The target is a winged helix-turn-helix domain-containing protein from a Deltaproteobacteria bacterium.

Target sequence: MNTHGDKQRQFVLECLQRSSCSIPEFRALGVLHSAARVMELRRVGHRIITEMEWSVAEDGKRHRVGRYTWMGREAEACPPQN

Starting antibody Fv, numbered sequentially along each chain: VH: QVQLVESGPGLVQPSQSLSITCTVSGFSLTDSSIHWVRQSPGKGLEWLGVIRSDGSTLYNAAFISRLSITKDNSKSQVFFKMNSLQPNDTAVYYCDRYYITDGLYSYWGQGTLVTVSA VL: DVLMTQSPLSLPVSLGDQASISCRSSQTLLYGSRLNFLEWYLQKPGQSPKLLIYKTSQRAYGVPDRFSGSGSGTDFTLKISRVEAEDLGVYYCFQLTPNTSTFGGGTKLEIK

In silico complex, binder last:
């Protein structure tokens, strides 16, 4: 059974598998804590990079913000055979 | 290279269940989400649900009581099941994969027509 | 839940015309959101839909620059600056949200 936090984490994964997304873009989509969701995804083996970009805030000023890109899953070690 | 192929029953009787298999090639289901969409003459495209790379699902609320999407990653197959079909469920059913961050593109199957007898 | 309303339902044009297709989301209950994850698809007769625009304004690979998308909040527009014969077909908007995804009803672009 999925909780509300699980739904947001799954939504973040779906978005990132479709396109890179910035932190402001996630906030606009209703994901207020995208960094935490990304951290959770990294913990379970998703490779997600963060790149900084300029964004214009509501006050008209530019700010450096993070953009997330999903790069696939991390390879898992093969278990010993015997 | 990337391909999705829907395989379904064609004709379904009212009140029966529909099962469609989406067989994929050229990519892994552990790295992609698969969406299900149908198209009927009167309604155009209608999103039904998604199964994500980790196996989690999200369904259109209008279908959640009768829809189940599952998959077998090792067989590269996604399974769509919908219960209690009625004539207005007659449509072409698609599975699709959408991915552009690594140079892949949106890919749709050719669709499978499902007719529910009146 | 979320409804996507497209207009017009049919858009007759001459080749070379500009075309403008509108999509409106009923997403007034998604508190705090100012951006929809909004896509545009073209379906030509006998074909599966093809992605044109993602994230409101980004062209998919291989899509000509005569296609442009814009909008914010609940109102979105697809523009074609000079319609060619290959552009004819049915255009759909699509919205991805945390709780659901929804297609618009479609707009048929056809020759007058």
């Amino acid at each position: 059974m999925n909780t509300h936090g699980d739904k947001q984490r799954q939504f973040v994964l779906e978005c990132l598998q479709r396109s890179s997304c910035s932190i402001p873009e996630f906030r606009a989509l209703g994901v207020l804590h995208s960094a935490a969701r990304v951290m959770e995804l990294r913990r379970v083996g998703h490779r997600i990079i963060t790149e900084m970009e300029w964004s214009v805030a509501e006050d008209g000023k530019r700010h450096r913000v993070g953009r997330y890109t999903w790069m696939g899953r991390e390879a898992e070690a093969c278990p010993p055979q015997n | 290279q990337v391909q999705l192929v829907e395989s379904g029953p064609g004709l379904v009787q009212p009140s029966q269940s529909l099962s469609i298999t989406c067989t994929v090639s050229g990519f892994s289901l552990t790295d992609s989400s698969i969406h299900w969409v149908r198209q009927s003459p009167g309604k155009g495209l209608e999103w039904l649900g998604v199964i994500r790379s980790d196996g989690s699902t999200l369904y259109n609320a209008a279908f959640i009581s009768r829809l189940s999407i599952t998959k077998d990653n090792s067989k590269s197959q996604v399974f769509f099941k919908m219960n209690s079909l009625q004539p207005n469920d007659t449509a072409v059913y698609y599975c699709d994969r959408y991915y552009i961050t690594d140079g892949l593109y949106s890919y749709w199957g050719q669709g499978t027509l499902v007719t529910v007898s009146a | 839940d979320v409804l996507m309303t497209q207009s017009p339902l049919s858009l007759p044009v001459s080749l070379g015309d500009q075309a403008s297709i509108s999509c409106r989301s009923s997403q007034t209950l998604l508190y705090g959101s100012r951006l929809n994850f909004l896509e545009w698809y073209l379906q030509k007769p006998g074909q599966s839909p093809k992605l044109l625009i993602y994230k409101t304004s980004q062209r998919a690979y291989g899509v000509p620059d005569r296609f442009s998308g814009s909008g914010s909040g609940t109102d979105f527009t697809l523009k074609i600056s000079r319609v060619e014969a290959e552009d004819l077909g049915v255009y759909y908007c699509f919205q991805l949200t945390p709780n659901t995804s929804t297609f618009g009803g479609g707009t048929k672009l056809e020759i007058k």

Every structure and binding effect here is computed, and none is measured.

## Variant 1: three heavy-chain loops

We begin with VH D31T + S32F + R52Y + Y99P. Antibody residues carry VH or VL; unmarked ones are the target's. In CDR-H1, VH D31 rests on W70 and VH S32 grazes Q17. VH R52 (CDR-H2) contacts Q10 and salt-bridges E14, while VH Y99 (CDR-H3) lies against W70.

This variant is predicted to bind far more tightly and becomes the working design. VH T31 meets W70 and R73, with a backbone hydrogen bond to Q17. VH F32 covers Q17 and W70, VH Y52 lies against Q10 and E14, and VH P99 makes no lasting contact. Broader packing may outweigh the lost salt bridge, though no change is tested alone.

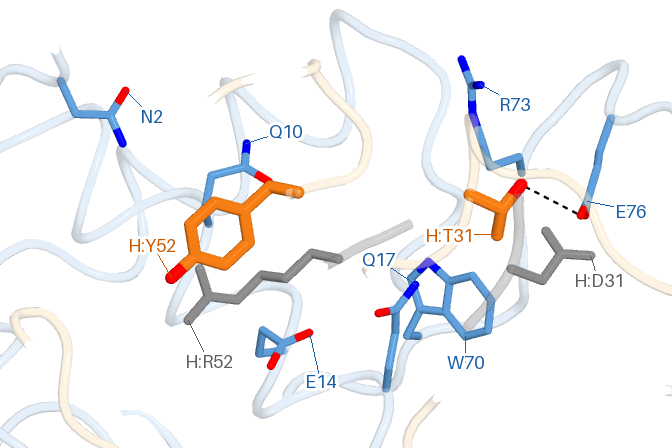
VH D31T and R52Y near Q10, E14, Q17 and W70, with old side chains gray, new ones orange and target residues blue. Only one of the repeated predictions is pictured each time, with dashes for its possible hydrogen bonds; only those that persist from model to model count as bonds in the text.

## Variant 2: CDR-H2, H3 and L1

Next comes VH S53N + Y98W with VL L29F + Y31Q. VH S53 brushes Q10 and L13, and VH Y98 leans on R18. VL L29 touches the target's L29, and VL Y31 touches G30 and L32.

The result is a poorer predicted binder. VH W98 still meets R18, but both VL positions largely let go, which may explain the decline.

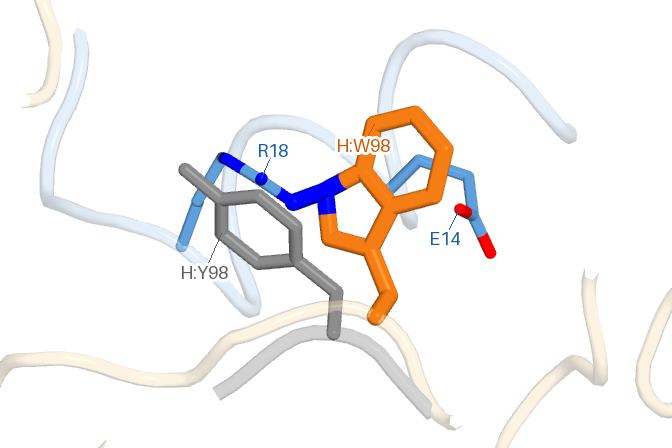
VH Y98W beside E14 and R18.

## Variant 3: around R18

Now take VH G26W with VL S33M + E39W + L96K. VH G26 makes no contact and VL S33 skims A28. VL E39 (CDR-L1) salt-bridges R18, and VL L96 (CDR-L3) sits against F11 and R18.

We expect a much weaker binder. VL K96 pairs with E14, but R18 loses its acidic partner and its contact with VL F37. Tryptophan can cover arginine without balancing its charge, a likely cost.

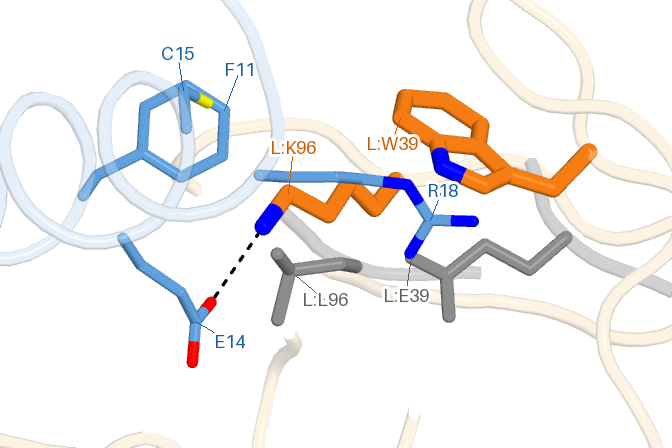
VL L96K and E39W among F11, E14, C15 and R18.

## Variant 4: CDR-H2, H3 and L3

Here we try VH D54S + I100S with VL S101F. VH D54 hydrogen-bonds to Q10, VH I100 grazes Q17, and VL S101 (CDR-L3) has no steady partner.

The variant is predicted to bind more tightly, so all three changes stay. VL F101 reaches F11 and E14, while VH S54 and VH S56 hydrogen-bond to D6. Added aromatic packing and the removal of an acid near D6 could both help.

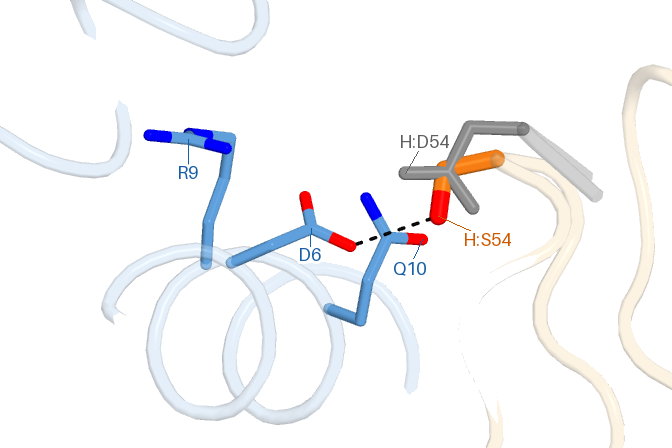
VH D54S near D6, R9 and Q10.

## Variant 5: two aromatics

Consider VH Y52G with VL F37Y. VH Y52 covers Q10, and VL F37 (CDR-L1) nestles among C15, R18, C21 and L29.

This is a far poorer predicted binder. Glycine hardly reaches Q10, VH S54 loses D6, and VL Y37 loses C21. The VH ring may brace its loop, and the largely nonpolar patch around VL F37 may disfavor a hydroxyl.

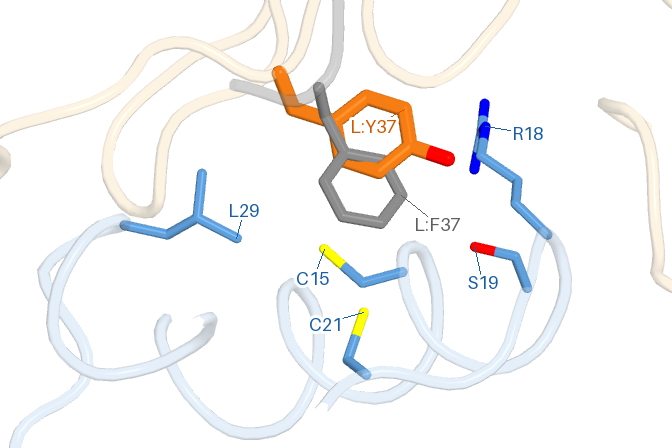
VL F37Y among C15, R18, C21 and L29.

## Variant 6: both ends of a helix

We turn to VH T31N + S54A with VL L96R. VH T31 contacts Q17, W70 and R73, VH S54 bonds to D6, and VL L96 touches F11 and R18.

The antibody is predicted to bind more weakly, and its pose shifts. Asparagine gives up W70 and R73, alanine cannot bond to D6, and VL R96 brings positive charge beside R18. Any of these could contribute.

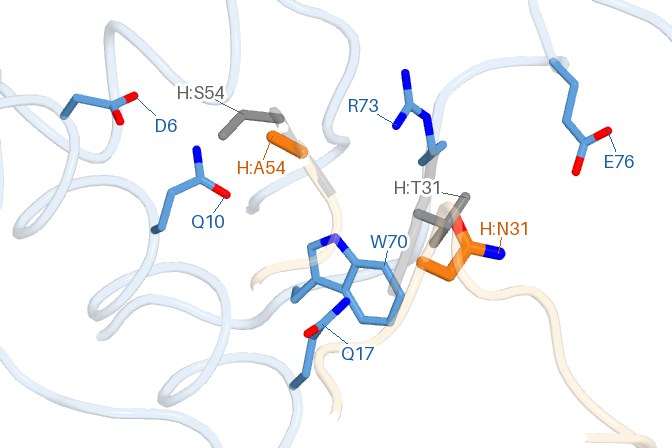
VH T31N and S54A near D6, Q10, Q17 and W70.

## Variant 7: the periphery

This variant combines VH G26R with VL L30Y + L35Q + Y54F. Only VL Y54, in the framework, holds a steady contact, with S19.

Predicted binding is about the same, and the working design stands. VL F54 still meets S19, suggesting the hydroxyl is dispensable.

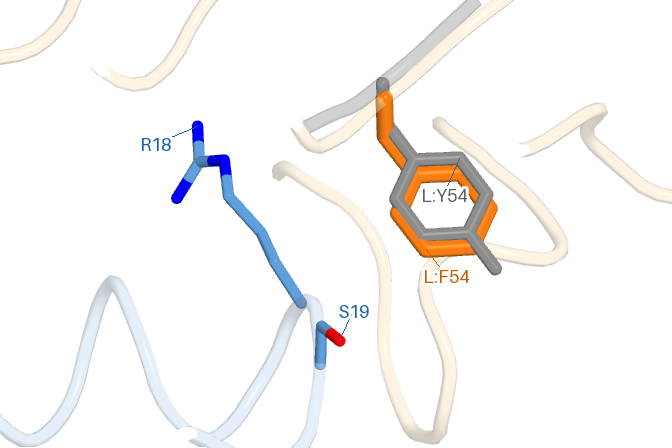
VL Y54F beside R18 and S19.

## Variant 8: proline and phenylalanines

Now we have VH P99M with VL F37L + F101H. VH P99 brushes Q17 and R18, VL F37 occupies the patch around C15, and VL F101 covers F11 and E14.

A weaker binder is expected. VL L37 picks up F11 but loses R18 and C21, and VL H101 disengages. Both sites seem to prefer a broad nonpolar ring.

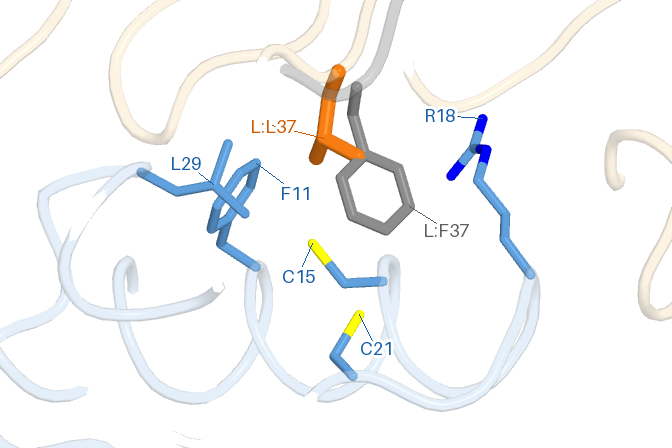
VL F37L among F11, C15, R18, C21 and L29.

## Variant 9: facing Q10

Take VH Y52T + S54L with VL N99Y. Both VH residues touch Q10, VH S54 also bonds to D6, and VL N99 has no regular contact.

This variant is predicted to bind far more weakly. Its placement is too uncertain to read contacts, though it again removes the VH Y52 ring and VH S54 hydroxyl.

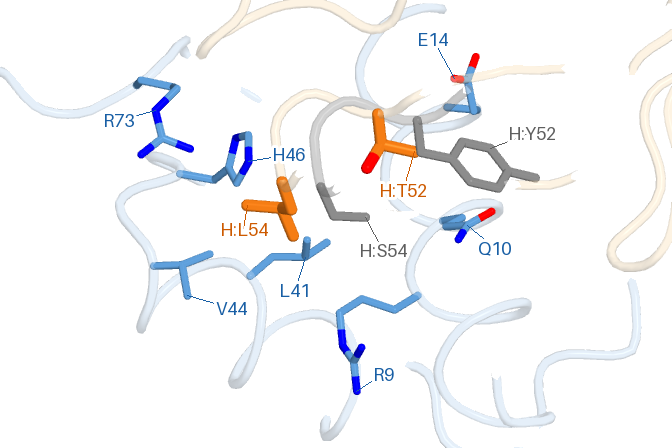
VH S54L and Y52T with Q10, E14 and H46.

## Variant 10: near Q17

Next is VH T31S + P99F with VL Y31I. VH T31 rests on W70 and R73, VH P99 skims Q17 and R18, and VL Y31 brushes G30.

We get a poorer predicted binder. VH S31 keeps the backbone bond to Q17 but loses W70, hinting that threonine's methyl matters. Neither other change adds packing.

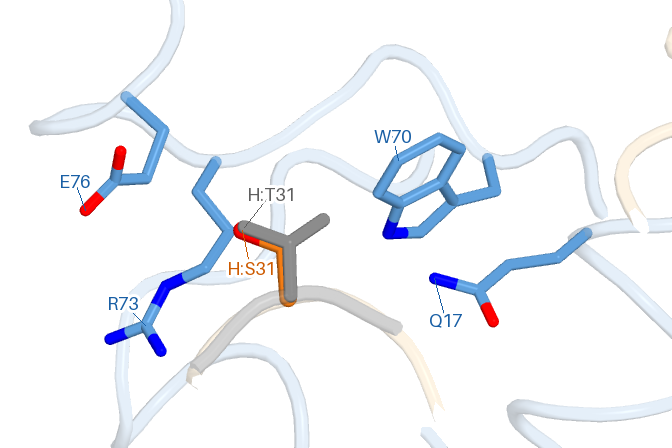
VH T31S near Q17, W70 and R73.

## Variant 11: CDR-H3 and L2

Here the pair is VH Y98G with VL Q58N. VH Y98 lies against R18, while VL Q58 (CDR-L2) makes no steady contact.

It is expected to be a stronger binder and becomes the working design. Glycine scarcely touches R18, but VH P99 now settles against it. Removing the ring may give the loop room, although a contribution from VL N58 cannot be excluded.

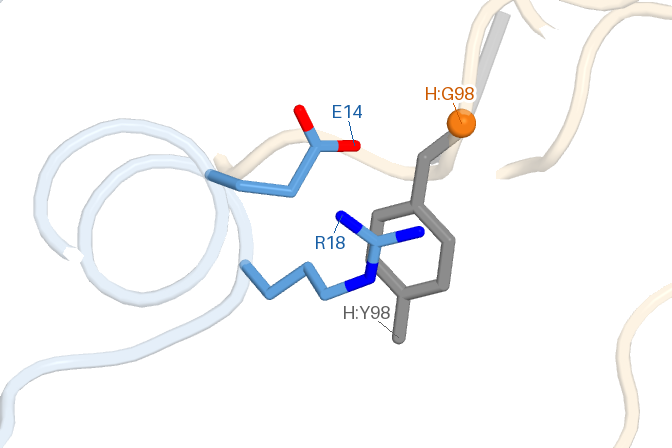
VH Y98G beside E14 and R18.

## Variant 12: facing E14

We try VH H35Y with VL L30H + S33R + Y54F. VH H35 (CDR-H1) hydrogen-bonds to E14. VL L30 grazes R27, VL S33 touches A28, and VL Y54 meets S19.

Predicted binding hardly moves, so we keep the working design. VH Y35 bonds to both E14 and R18, but VH S54 loses D6 and the A28 contact loosens. Gains and losses may cancel.

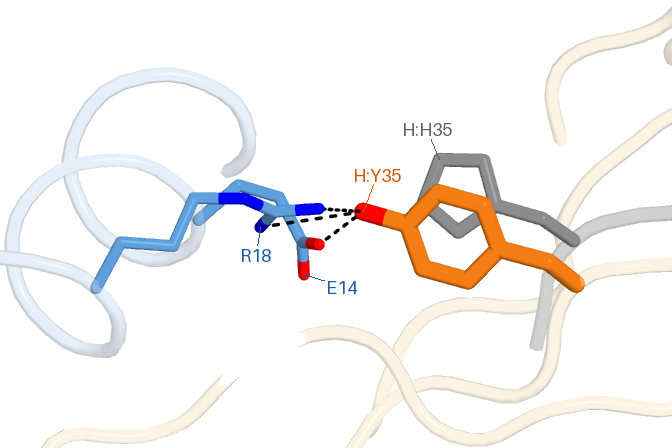
VH H35Y beside E14 and R18.

## Variant 13: heavy-chain rings

Consider VH F32Y + Y52N + G98Y. VH F32 covers Q17 and W70, VH Y52 covers Q10, and VH G98 just reaches R18.

The outcome is a much poorer predicted binder, with a shifted pose. VH N52 hydrogen-bonds to Q10, but VH S54 loses D6 and VH Y32 withdraws from Q17 and W70. A hydrogen bond apparently cannot make up for the lost packing.

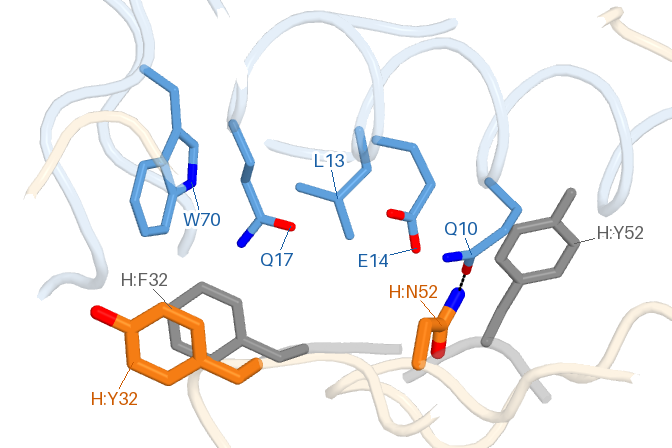
VH F32Y and Y52N near Q10, E14, Q17 and W70.

## Variant 14: the S19 loop

Now comes VH P99Y with VL K55L + F94Y. VH P99 rests on R18, which VL F94 grazes. VL K55 (CDR-L2) bonds to the S20 backbone and salt-bridges E25, despite nearby R67.

This one is predicted to bind more weakly. Both tyrosines preserve the R18 contacts, while VL L55 merely touches S19. Losing lysine's polar interactions probably outweighs any relief from R67's positive charge.

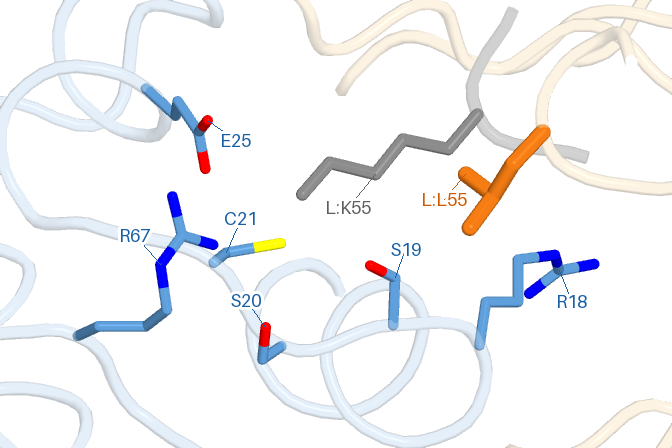
VL K55L near S19, S20, E25 and R67.

## Variant 15: CDR-H1 and L3

We combine VH T30Y + T31N + F32W with VL L96N. These VH residues together hold Q17, W70 and R73, and VL L96 contacts F11 and R18.

A far weaker binder is expected, and no reliable binding geometry emerges. Disturbing two packing sites at once may be responsible.

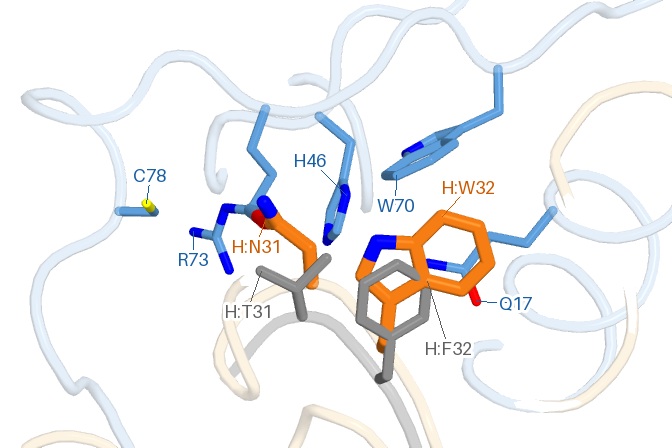
VH T31N and F32W with Q17, W70 and R73.

## Variant 16: polar side chains

Take VH P99D + T101N with VL G32K + L96K. VH P99, VH T101 and VL L96 all touch R18, and VH T101 bonds backbone to backbone with Q17. VL G32 skims E58.

It is a poorer predicted binder. VH D99 moves to Q17 without pairing with R18, VH N101 loses the backbone bond, and VL K96 sits near R18's like charge. The packing around R18 seems hard to replace with polar groups.

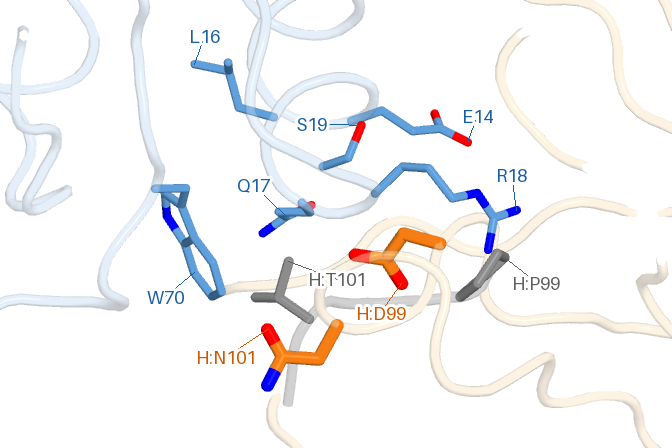
VH T101N and P99D near Q17, R18 and S19.

## Variant 17: facing F11 and R18

Here we have VL E39Q + P98L + F101K. VL E39 salt-bridges R18. In CDR-L3, VL P98 meets F11 and L29, and VL F101 meets F11 and E14.

The variant is predicted to bind much more weakly, with no dependable pose. Removing both R18's counter-charge and a ring against F11 is a plausible cause.

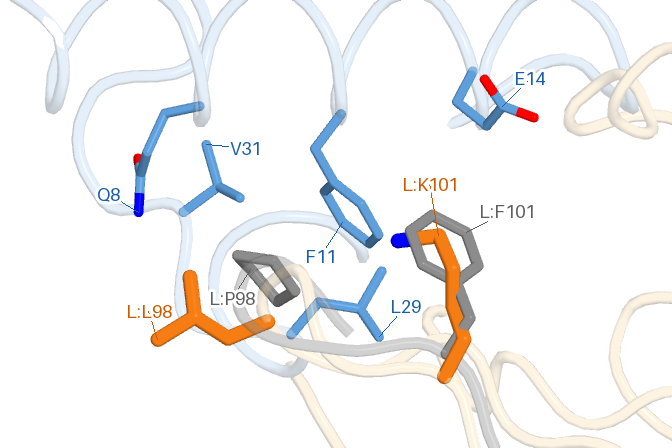
VL P98L and F101K near F11, E14 and L29, with the variant overlaid on the working design's pose.

## What the predictions favor

Variant 11 is the best overall and a far better predicted binder than the start. It carries VH D31T + S32F + R52Y + D54S + Y98G + Y99P + I100S and VL Q58N + S101F.

Its sequence: VH: QVQLVESGPGLVQPSQSLSITCTVSGFSLTTFSIHWVRQSPGKGLEWLGVIYSSGSTLYNAAFISRLSITKDNSKSQVFFKMNSLQPNDTAVYYCDRGPSTDGLYSYWGQGTLVTVSA VL: DVLMTQSPLSLPVSLGDQASISCRSSQTLLYGSRLNFLEWYLQKPGQSPKLLIYKTSNRAYGVPDRFSGSGSGTDFTLKISRVEAEDLGVYYCFQLTPNTFTFGGGTKLEIK

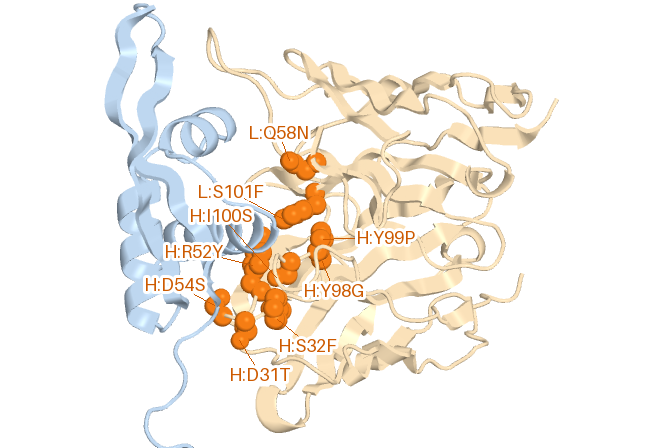
The final complex, target pale blue and antibody pale orange, with changed side chains as orange spheres.

Because changes came in groups, individual preferences remain inferences. The predictions favor covering the target's helix from D6 to R18 with rings: VH Y52 on Q10, VH F32 on Q17 and neighboring W70, VL F101 on F11, and VL F37 around C15. Compact side chains fill in, with VH T31 against W70, VL L96 and VL P98 against F11, and VH P99 and VH T101 against R18, alongside a glycine at VH 98.

They also favor matched polar partners: VL E39 for R18, VL K55 for E25, VH S33 and VH H35 for E14, and VH S54 and VH S56 for D6. They disfavor shrinking VH 52, adding hydroxyls to VH F32 or VL F37, neutralizing either salt bridge, and placing polar or positive side chains at VL 96.